# Nanobody swaps against a bacterial IS116/IS110/IS902 transposase

The target is a bacterial transposase IS116/IS110/IS902 C-terminal domain-containing protein.

Target sequence: MHLIPQSKLAQNIQSITGFGIICATELAAEIGTISRFASEPALARYIGMAPLDNSSGVYSGTKAGKQINRRAKAAMMTAVARHYYHTPQSKEYYLKKRAEGKKHNQAVRSLGRHITRVIWSLVKHDKFYVERVNLKESA

Starting nanobody, numbered sequentially along the chain: QVQLQESGGGLVQAGGSLRLSCKASGITFSANVMTWYRQAPGKERELVALIDIRDTQYTVDSVKGRFTISRDNVQNTVYLEMNNLKPEDTAVYYCNAEPFYTDPEYWGQGTQVTVSS

Backbone model:
Amino acid sequence: MHLIPQSKLAQNIQSITGFGIICATELAAEIGTISRFASEPALARYIGMAPLDNSSGVYSGTKAGKQINRRAKAAMMTAVARHYYHTPQSKEYYLKKRAEGKKHNQAVRSLGRHITRVIWSLVKHDKFYVERVNLKESA
Amino acid sequence: QVQLQESGGGLVQAGGSLRLSCKASGITFSANVMTWYRQAPGKERELVALIDIRDTQYTVDSVKGRFTISRDNVQNTVYLEMNNLKPEDTAVYYCNAEPFYTDPEYWGQGTQVTVSS
């Protein structure tokens, strides 16, 4: 139940191109706070952006959990898929992964791994996503 | 059920052209990433070209400038225009559909392209 105003975490996430209010709010709710994760890779595993299968499958119950949050993963996959076709650099990365033989969803997840680093950085520094500051293209 | 059917393959001389078609029933191509793959005898299946739901087109370096992917969402058909064909383009060409946001993927049965020198 999200009856309160959008959290700071949701605002930082939503600033990323392609991350709309629904996905950003869902991700923020499922993540809670960045401080529950020991590291950016721990966040990536939690939201399903790491290629790691829980091969042991049994070790859990620690803070920040070693299990994938399925709702966060679904929201992240949706948002990253929207992100890449609006962002030239991310589109290039996606296409590179496709050329290497990855399927569409594998390429989206691989890009999502990089976007997780962006999320981590934006939240740790309380910043919004900025692609670049440009001078006017033509005089 | 989803069915993809390739057509337009055949025998062509080096330097020639072919147009492959992939027609779908049971899905709407506008919500799918459409990909052409090929598999030559004794080789792994490889990506050739793809087109996403926003009509962004991509072709691998080995066929860049020679092959063009396009689609007609009204006719639910994807095309691969193949120009300046070379003997190394000889393969079975497969059409693939992956929903942009969900699983699973779908495959056609393939169409043979043979390029003689």

All structures are computed, and every statement about binding rests on a prediction for the interface, not on a measurement.

## Polar contacts from CDR2 and CDR3

Round 1. When Thr56Asp+Glu98Tyr is applied to the starting template, contact with the target is predicted to weaken sharply. In the template, CDR2 Thr56 hydrogen-bonds to target Lys91. CDR3 Glu98 forms a salt bridge with target Arg98, lies against Lys103 and His104, and hydrogen-bonds to the His104 backbone. The variant cannot be placed reliably. A bulky, neutral tyrosine plausibly suits this basic patch poorly, although Asp56 may share the blame.

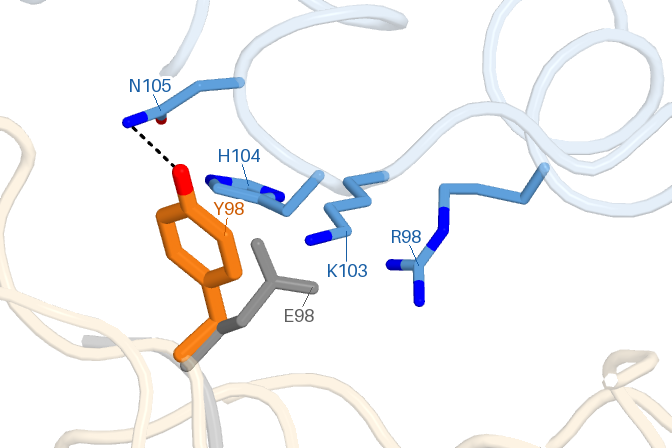
Glu98Tyr beside target Arg98, Lys103, His104 and Asn105, with the old side chain gray, the new one orange and target residues blue. Only one of the repeated predictions is pictured each time, with dashes for its possible hydrogen bonds; the text goes by what most predictions agree on, which may be fewer bonds.

Round 2. For Ile53Leu+Tyr101Leu, predicted binding is lower. CDR2 position 53 makes no lasting contact with either side chain. CDR3 Tyr101 rests on target Thr78 and Ala81, whereas Leu101 meets Ala74 and Met77 in a shifted pose. Binder Glu98 and Pro99 gain hydrogen bonds to target Asn105, and Phe100 reaches Met77. However, Phe100 no longer lies against target Ala81 and His104, and binder Arg54 leaves target Tyr85. Leucine may be a poor substitute for the broad ring at 101.

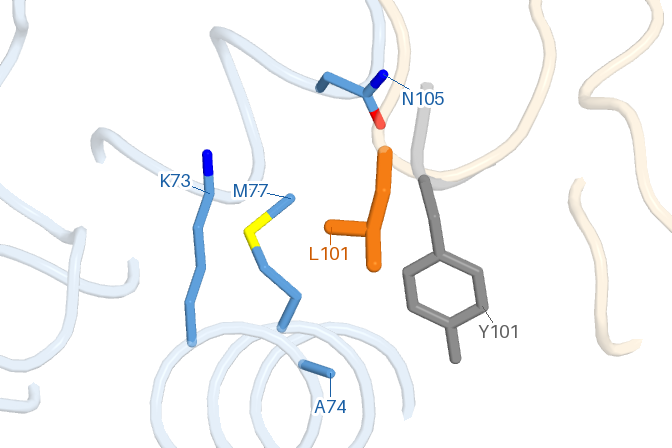
Tyr101Leu near target Lys73, Ala74, Met77 and Asn105, with the old binder laid onto the new pose.

Round 3. With Ile53Leu+Glu105Asp, the binder likely ranks above the template, and this design replaces it. Leu53 still has no consistent partner. In CDR3, Asp105 keeps the salt bridge to target Lys103 and also packs against it, so the shorter acid may make a snugger pair. Binder Glu98 and Pro99 gain hydrogen bonds to target Asn105. Binder Phe100 trades target Ala81 and His104 for Ala74, and Tyr101 leaves Thr78. Ile53Leu appears in both this round and the previous one, so it does not decide the outcome alone.

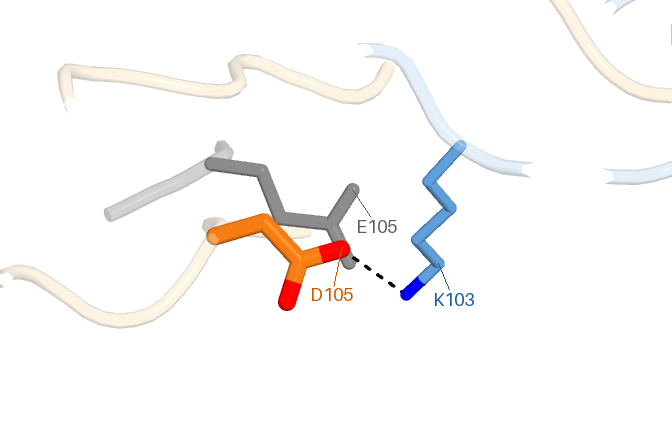
Glu105Asp beside target Lys103.

## CDR3 and its neighbors in CDR1 and CDR2

Round 4. Judged against the new template, Val33Thr+Phe100Ile confers greatly diminished predicted binding. CDR1 Val33 lies against target His104, and Phe100 covers target Ala74 and Met77. No trustworthy pose emerges for the variant. Threonine adds polarity at a packing contact and isoleucine removes a flat ring, either of which could loosen the fit.

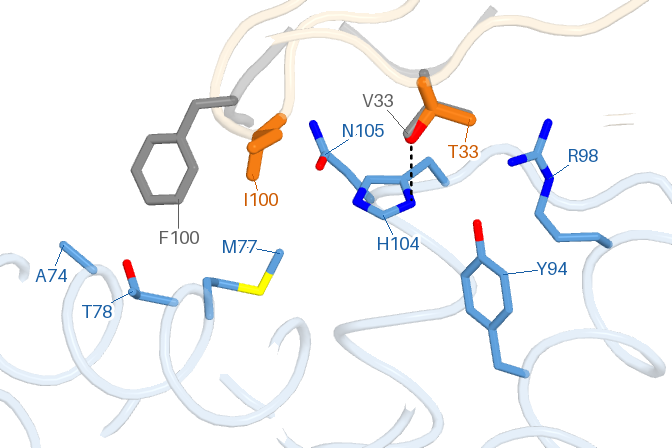
Val33Thr+Phe100Ile among target Ala74, Met77, Thr78, Tyr94, Arg98, His104 and Asn105.

Round 5. Introduced into the template, Glu98Tyr+Asp105Thr severely impairs modelled binding. Binder Glu98 now fits against target Lys103, His104 and Asn105, with hydrogen bonds to the backbone of the latter two and to the Asn105 side chain. Binder Asp105 pairs with target Lys103. The variant's position is uncertain, but losing both acids beside a lysine is a plausible cause.

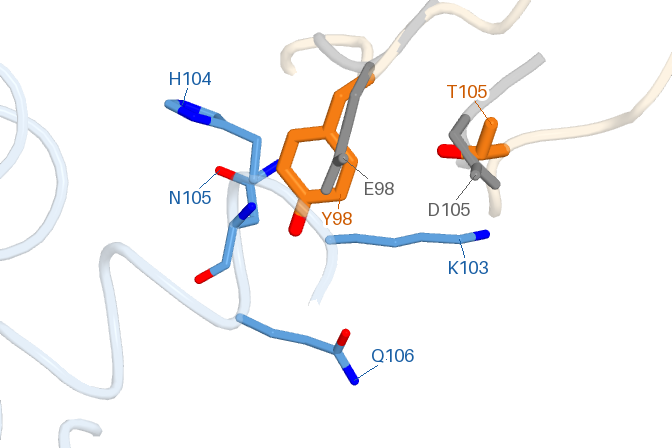
Glu98Tyr+Asp105Thr near target Lys103, His104, Asn105 and Gln106, with the variant laid onto the earlier pose.

Round 6. Scoring Leu50Ile+Tyr101Thr suggests much poorer binding. At CDR2 position 50, isoleucine lies against target Arg98 as leucine does. The visible change is at 101, where the template's tyrosine spans target Lys73, Ala74, Met77 and Asn105 and hydrogen-bonds to the Ala74 backbone. Thr101 offers only a hydrogen bond from its own backbone to target Asn105, and binder Phe100 loses Ala74. Threonine is probably too small to cover this surface.

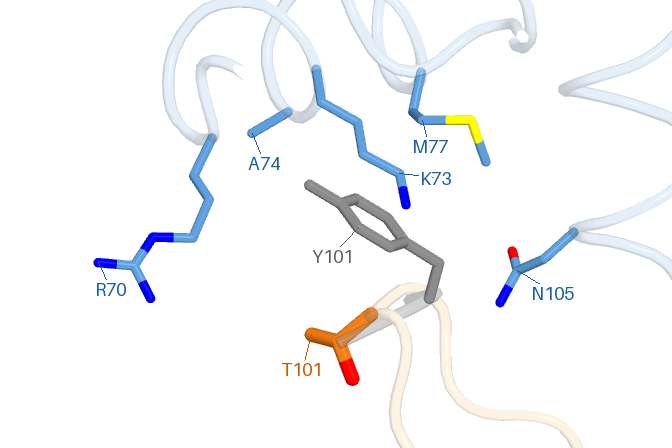
Tyr101Thr near target Arg70, Lys73, Ala74, Met77 and Asn105.

Round 7. When Leu50Asp+Asp52Lys is applied, contact with the target should weaken. Binder Asp50 replaces the leucine's packing on target Arg98 with a salt bridge. Also in CDR2, Lys52 gives up the aspartate's hydrogen bond to target Tyr84 and leans on His104. Binder Arg54 loses target Tyr85, Phe100 loses Ala74, and Glu98 loses a hydrogen bond to Asn105. The new charge pair apparently fails to offset these losses, perhaps because an acid is costly to shield from water.

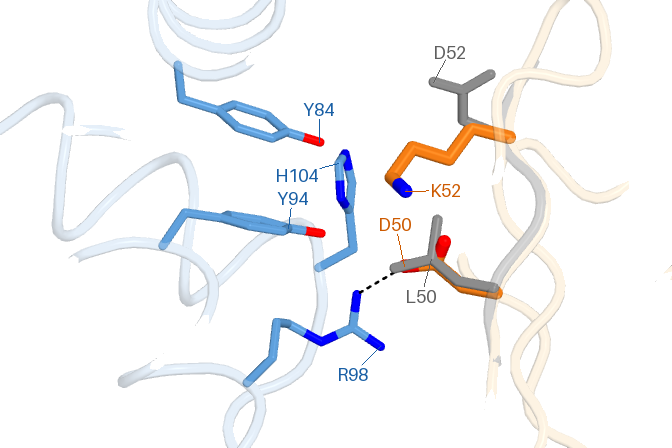
Leu50Asp+Asp52Lys near target Tyr84, Tyr94, Arg98 and His104, with the old binder laid onto the new pose.

## The CDR3 aromatic pair

Round 8. For Phe100Trp+Tyr101Leu, computed binding is far lower. Trp100 sits on target Met77 and Thr78 instead of Ala74 and Met77. Leu101 keeps target Ala74 and Met77 but lacks the tyrosine's reach to Lys73 and Asn105 and its hydrogen bond. A larger ring at 100 does not appear to compensate for a smaller neighbor.

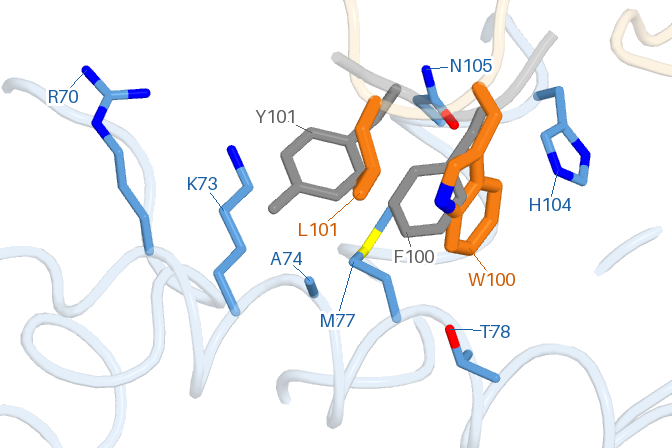
Phe100Trp+Tyr101Leu among target Arg70, Lys73, Ala74, Met77, Thr78, His104 and Asn105.

Round 9. With Phe100Leu+Asp105Ile, the binder likely ranks far below the template. The swaps remove the ring over target Ala74 and Met77 and the charge facing Lys103, and no dependable pose is found. Leucine stays hydrophobic but has a different shape, while isoleucine cannot form a salt bridge.

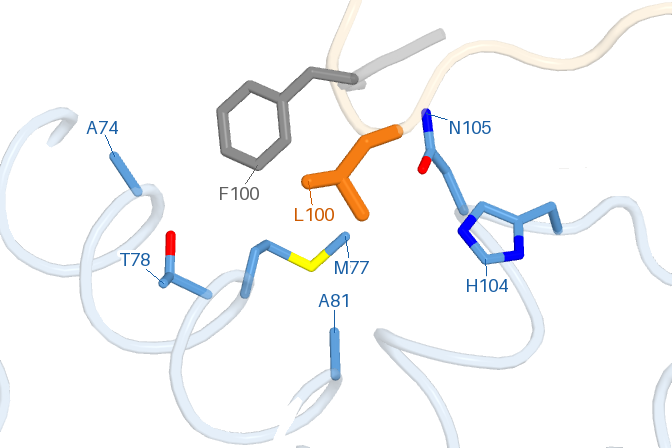
Phe100Leu near target Ala74, Met77, Thr78, Ala81, His104 and Asn105.

Round 10. Judged against the template, Thr35Ser+Tyr101Met is expected to bind much less well. CDR1 Thr35 hydrogen-bonds to target Arg98, and Tyr101 lies across the patch around target Ala74 and Met77. The variant's placement is unresolved. Serine keeps a hydroxyl, so flexible methionine replacing a rigid ring is the more obvious suspect, though it is not tested alone.

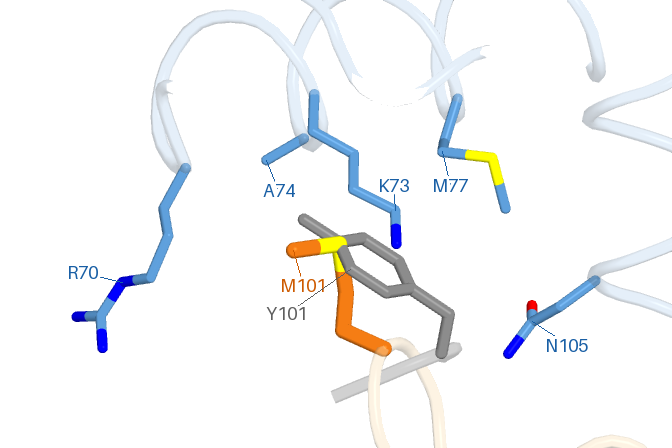
Tyr101Met near target Arg70, Lys73, Ala74, Met77 and Asn105.

Round 11. Placed in the template, Arg54Thr+Tyr101Phe strongly impairs predicted binding. CDR2 Arg54 rests on target Tyr85, which a short threonine may not reach. Phe101 keeps the ring but lacks the hydroxyl that presumably bonds to the target Ala74 backbone. With no reliable pose, all that can be said is that an aromatic at 101 does not by itself secure the interface.

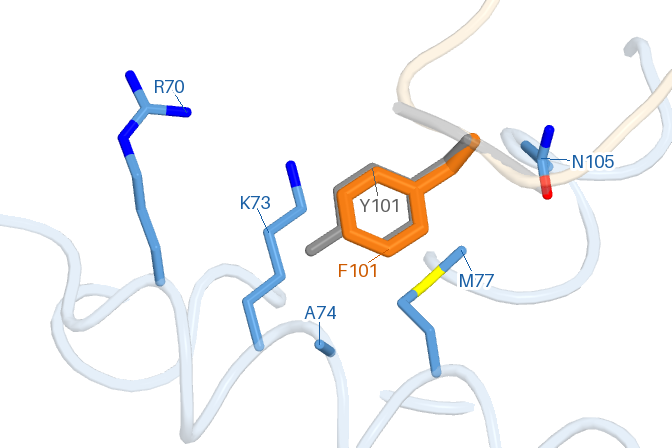
Tyr101Phe near target Arg70, Lys73, Ala74, Met77 and Asn105.

## Around target Leu95, Arg98 and Asn105

Round 12. Scoring Asp52Gly+Tyr58Gly suggests far poorer binding. In the template's CDR2, Asp52 hydrogen-bonds to target Tyr84 and Tyr58 covers target Leu95. The variant yields no credible pose. Glycine removes both side chains and may also make this part of the binder too flexible.

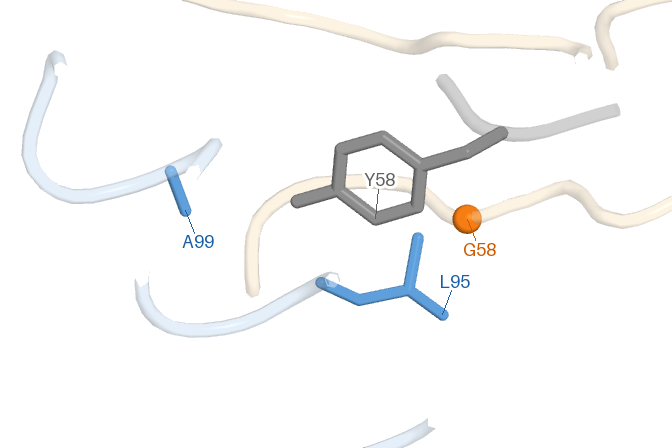
Tyr58Gly beside target Leu95 and Ala99.

Round 13. When Leu50His+Asp105Leu is applied, contact with the target should weaken greatly. Binder Leu50 packs against target Arg98, and Asp105 pairs with Lys103. The new contacts cannot be read with confidence. Histidine brings a polar ring to the arginine, and leucine removes the lysine's counter-charge. Threonine, isoleucine and leucine at binder position 105 thus all accompany large predicted losses, each alongside another swap.

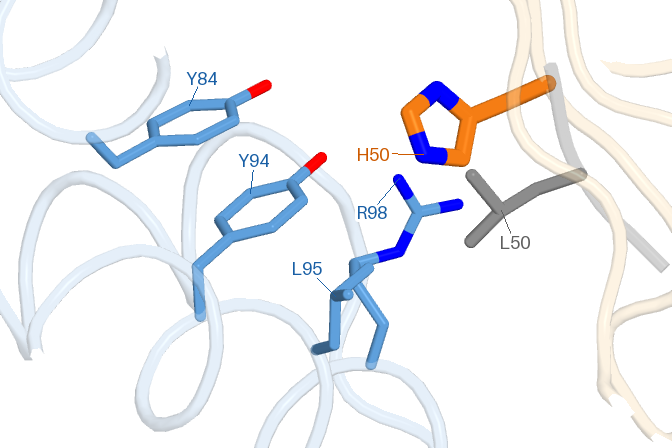
Leu50His near target Tyr84, Tyr94, Leu95 and Arg98.

Round 14. For Thr35Tyr+Phe100Asn, modelled binding is much lower, and the pose is again undetermined. Tyrosine may crowd the site where binder Thr35 hydrogen-bonds to target Arg98. Small, polar asparagine seems unlikely to replace the packing of binder Phe100 on target Ala74 and Met77.

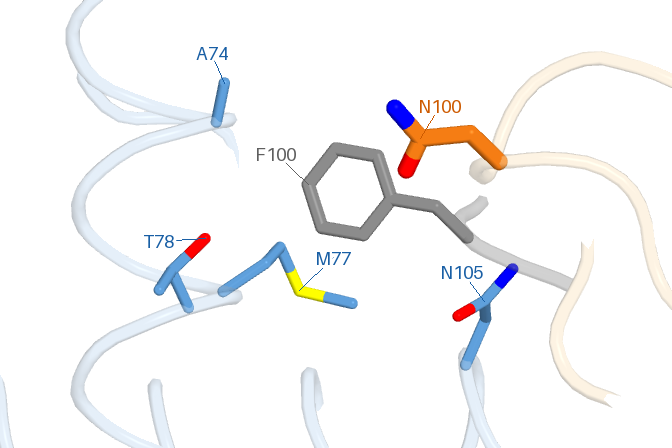
Phe100Asn near target Ala74, Met77, Thr78 and Asn105.

Round 15. With Asp55Asn+Asp103Gly, the binder likely ranks above the template, and both swaps are kept. Neither aspartate has a stable contact in the template, nor does CDR2 Asn55 afterward. CDR3 Gly103 hydrogen-bonds through its backbone to target Asn105, and binder Phe100 gains target Ala81, Tyr84 and Tyr85. Binder Asp52 and Pro99 lose their hydrogen bonds to target Tyr84 and Asn105, respectively, and Glu98 leaves Lys103. Glycine may let the loop settle better, but its effect cannot be separated from that of Asn55.

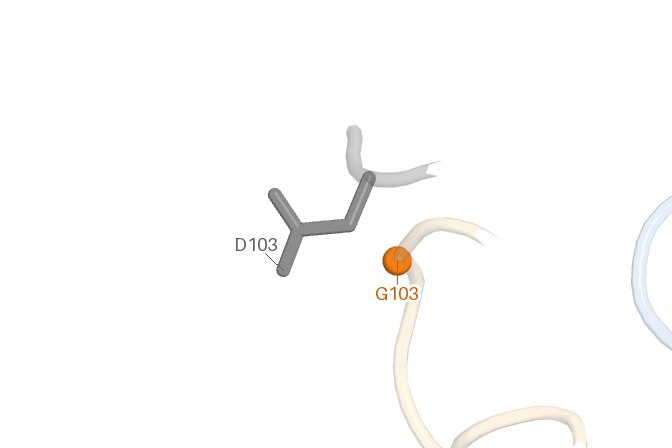
Asp103Gly, with no target residue close enough to be drawn.

## The interface as a whole

The best design carries Ile53Leu+Asp55Asn+Asp103Gly+Glu105Asp. It is predicted to bind far better than the starting nanobody, with moderate confidence in the modelled interface.

Final sequence: QVQLQESGGGLVQAGGSLRLSCKASGITFSANVMTWYRQAPGKERELVALIDLRNTQYTVDSVKGRFTISRDNVQNTVYLEMNNLKPEDTAVYYCNAEPFYTGPDYWGQGTQVTVSS

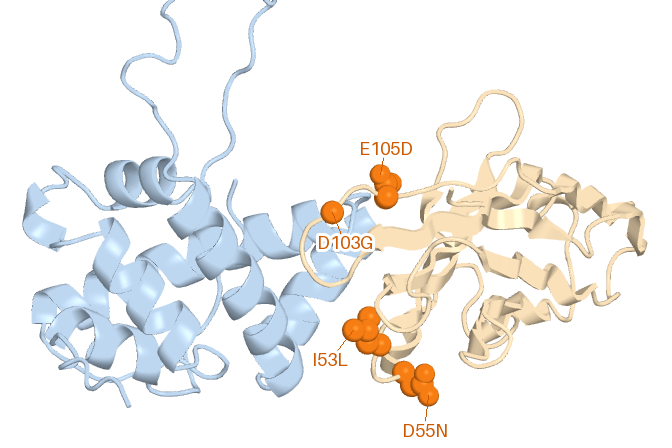
The whole final complex, with the target pale blue, the binder pale orange and side chains that differ from the start as orange spheres.

The predictions favor an aromatic pair in CDR3. In the final model, binder Phe100 lies against target Ala81, Tyr84, Tyr85 and His104, and Tyr101 against Thr78, Ala81 and Arg82. They also favor acids facing the target segment from Lys103 to Asn105: binder Glu98 hydrogen-bonds to His104 and Asn105, and Asp105 pairs with Lys103. Glycine at binder position 103 adds a backbone hydrogen bond there.

Target Arg98 is held by hydrogen bonds from binder Thr35 and framework Tyr37, and by nonpolar packing from Leu47 and Leu50. Binder Val33 meets target His104, Tyr58 covers Leu95 and Ala99, and CDR2 positions 52 to 54 gather around Tyr85.

Since every swap comes paired with another, single-position preferences remain inferences. The predictions argue against replacing either CDR3 ring, removing the acid at binder position 98 or 105, putting a polar residue at 50, or stripping CDR2 side chains to glycine. They favor conservative swaps and changes at positions with no firm contact, leaving these anchors in place.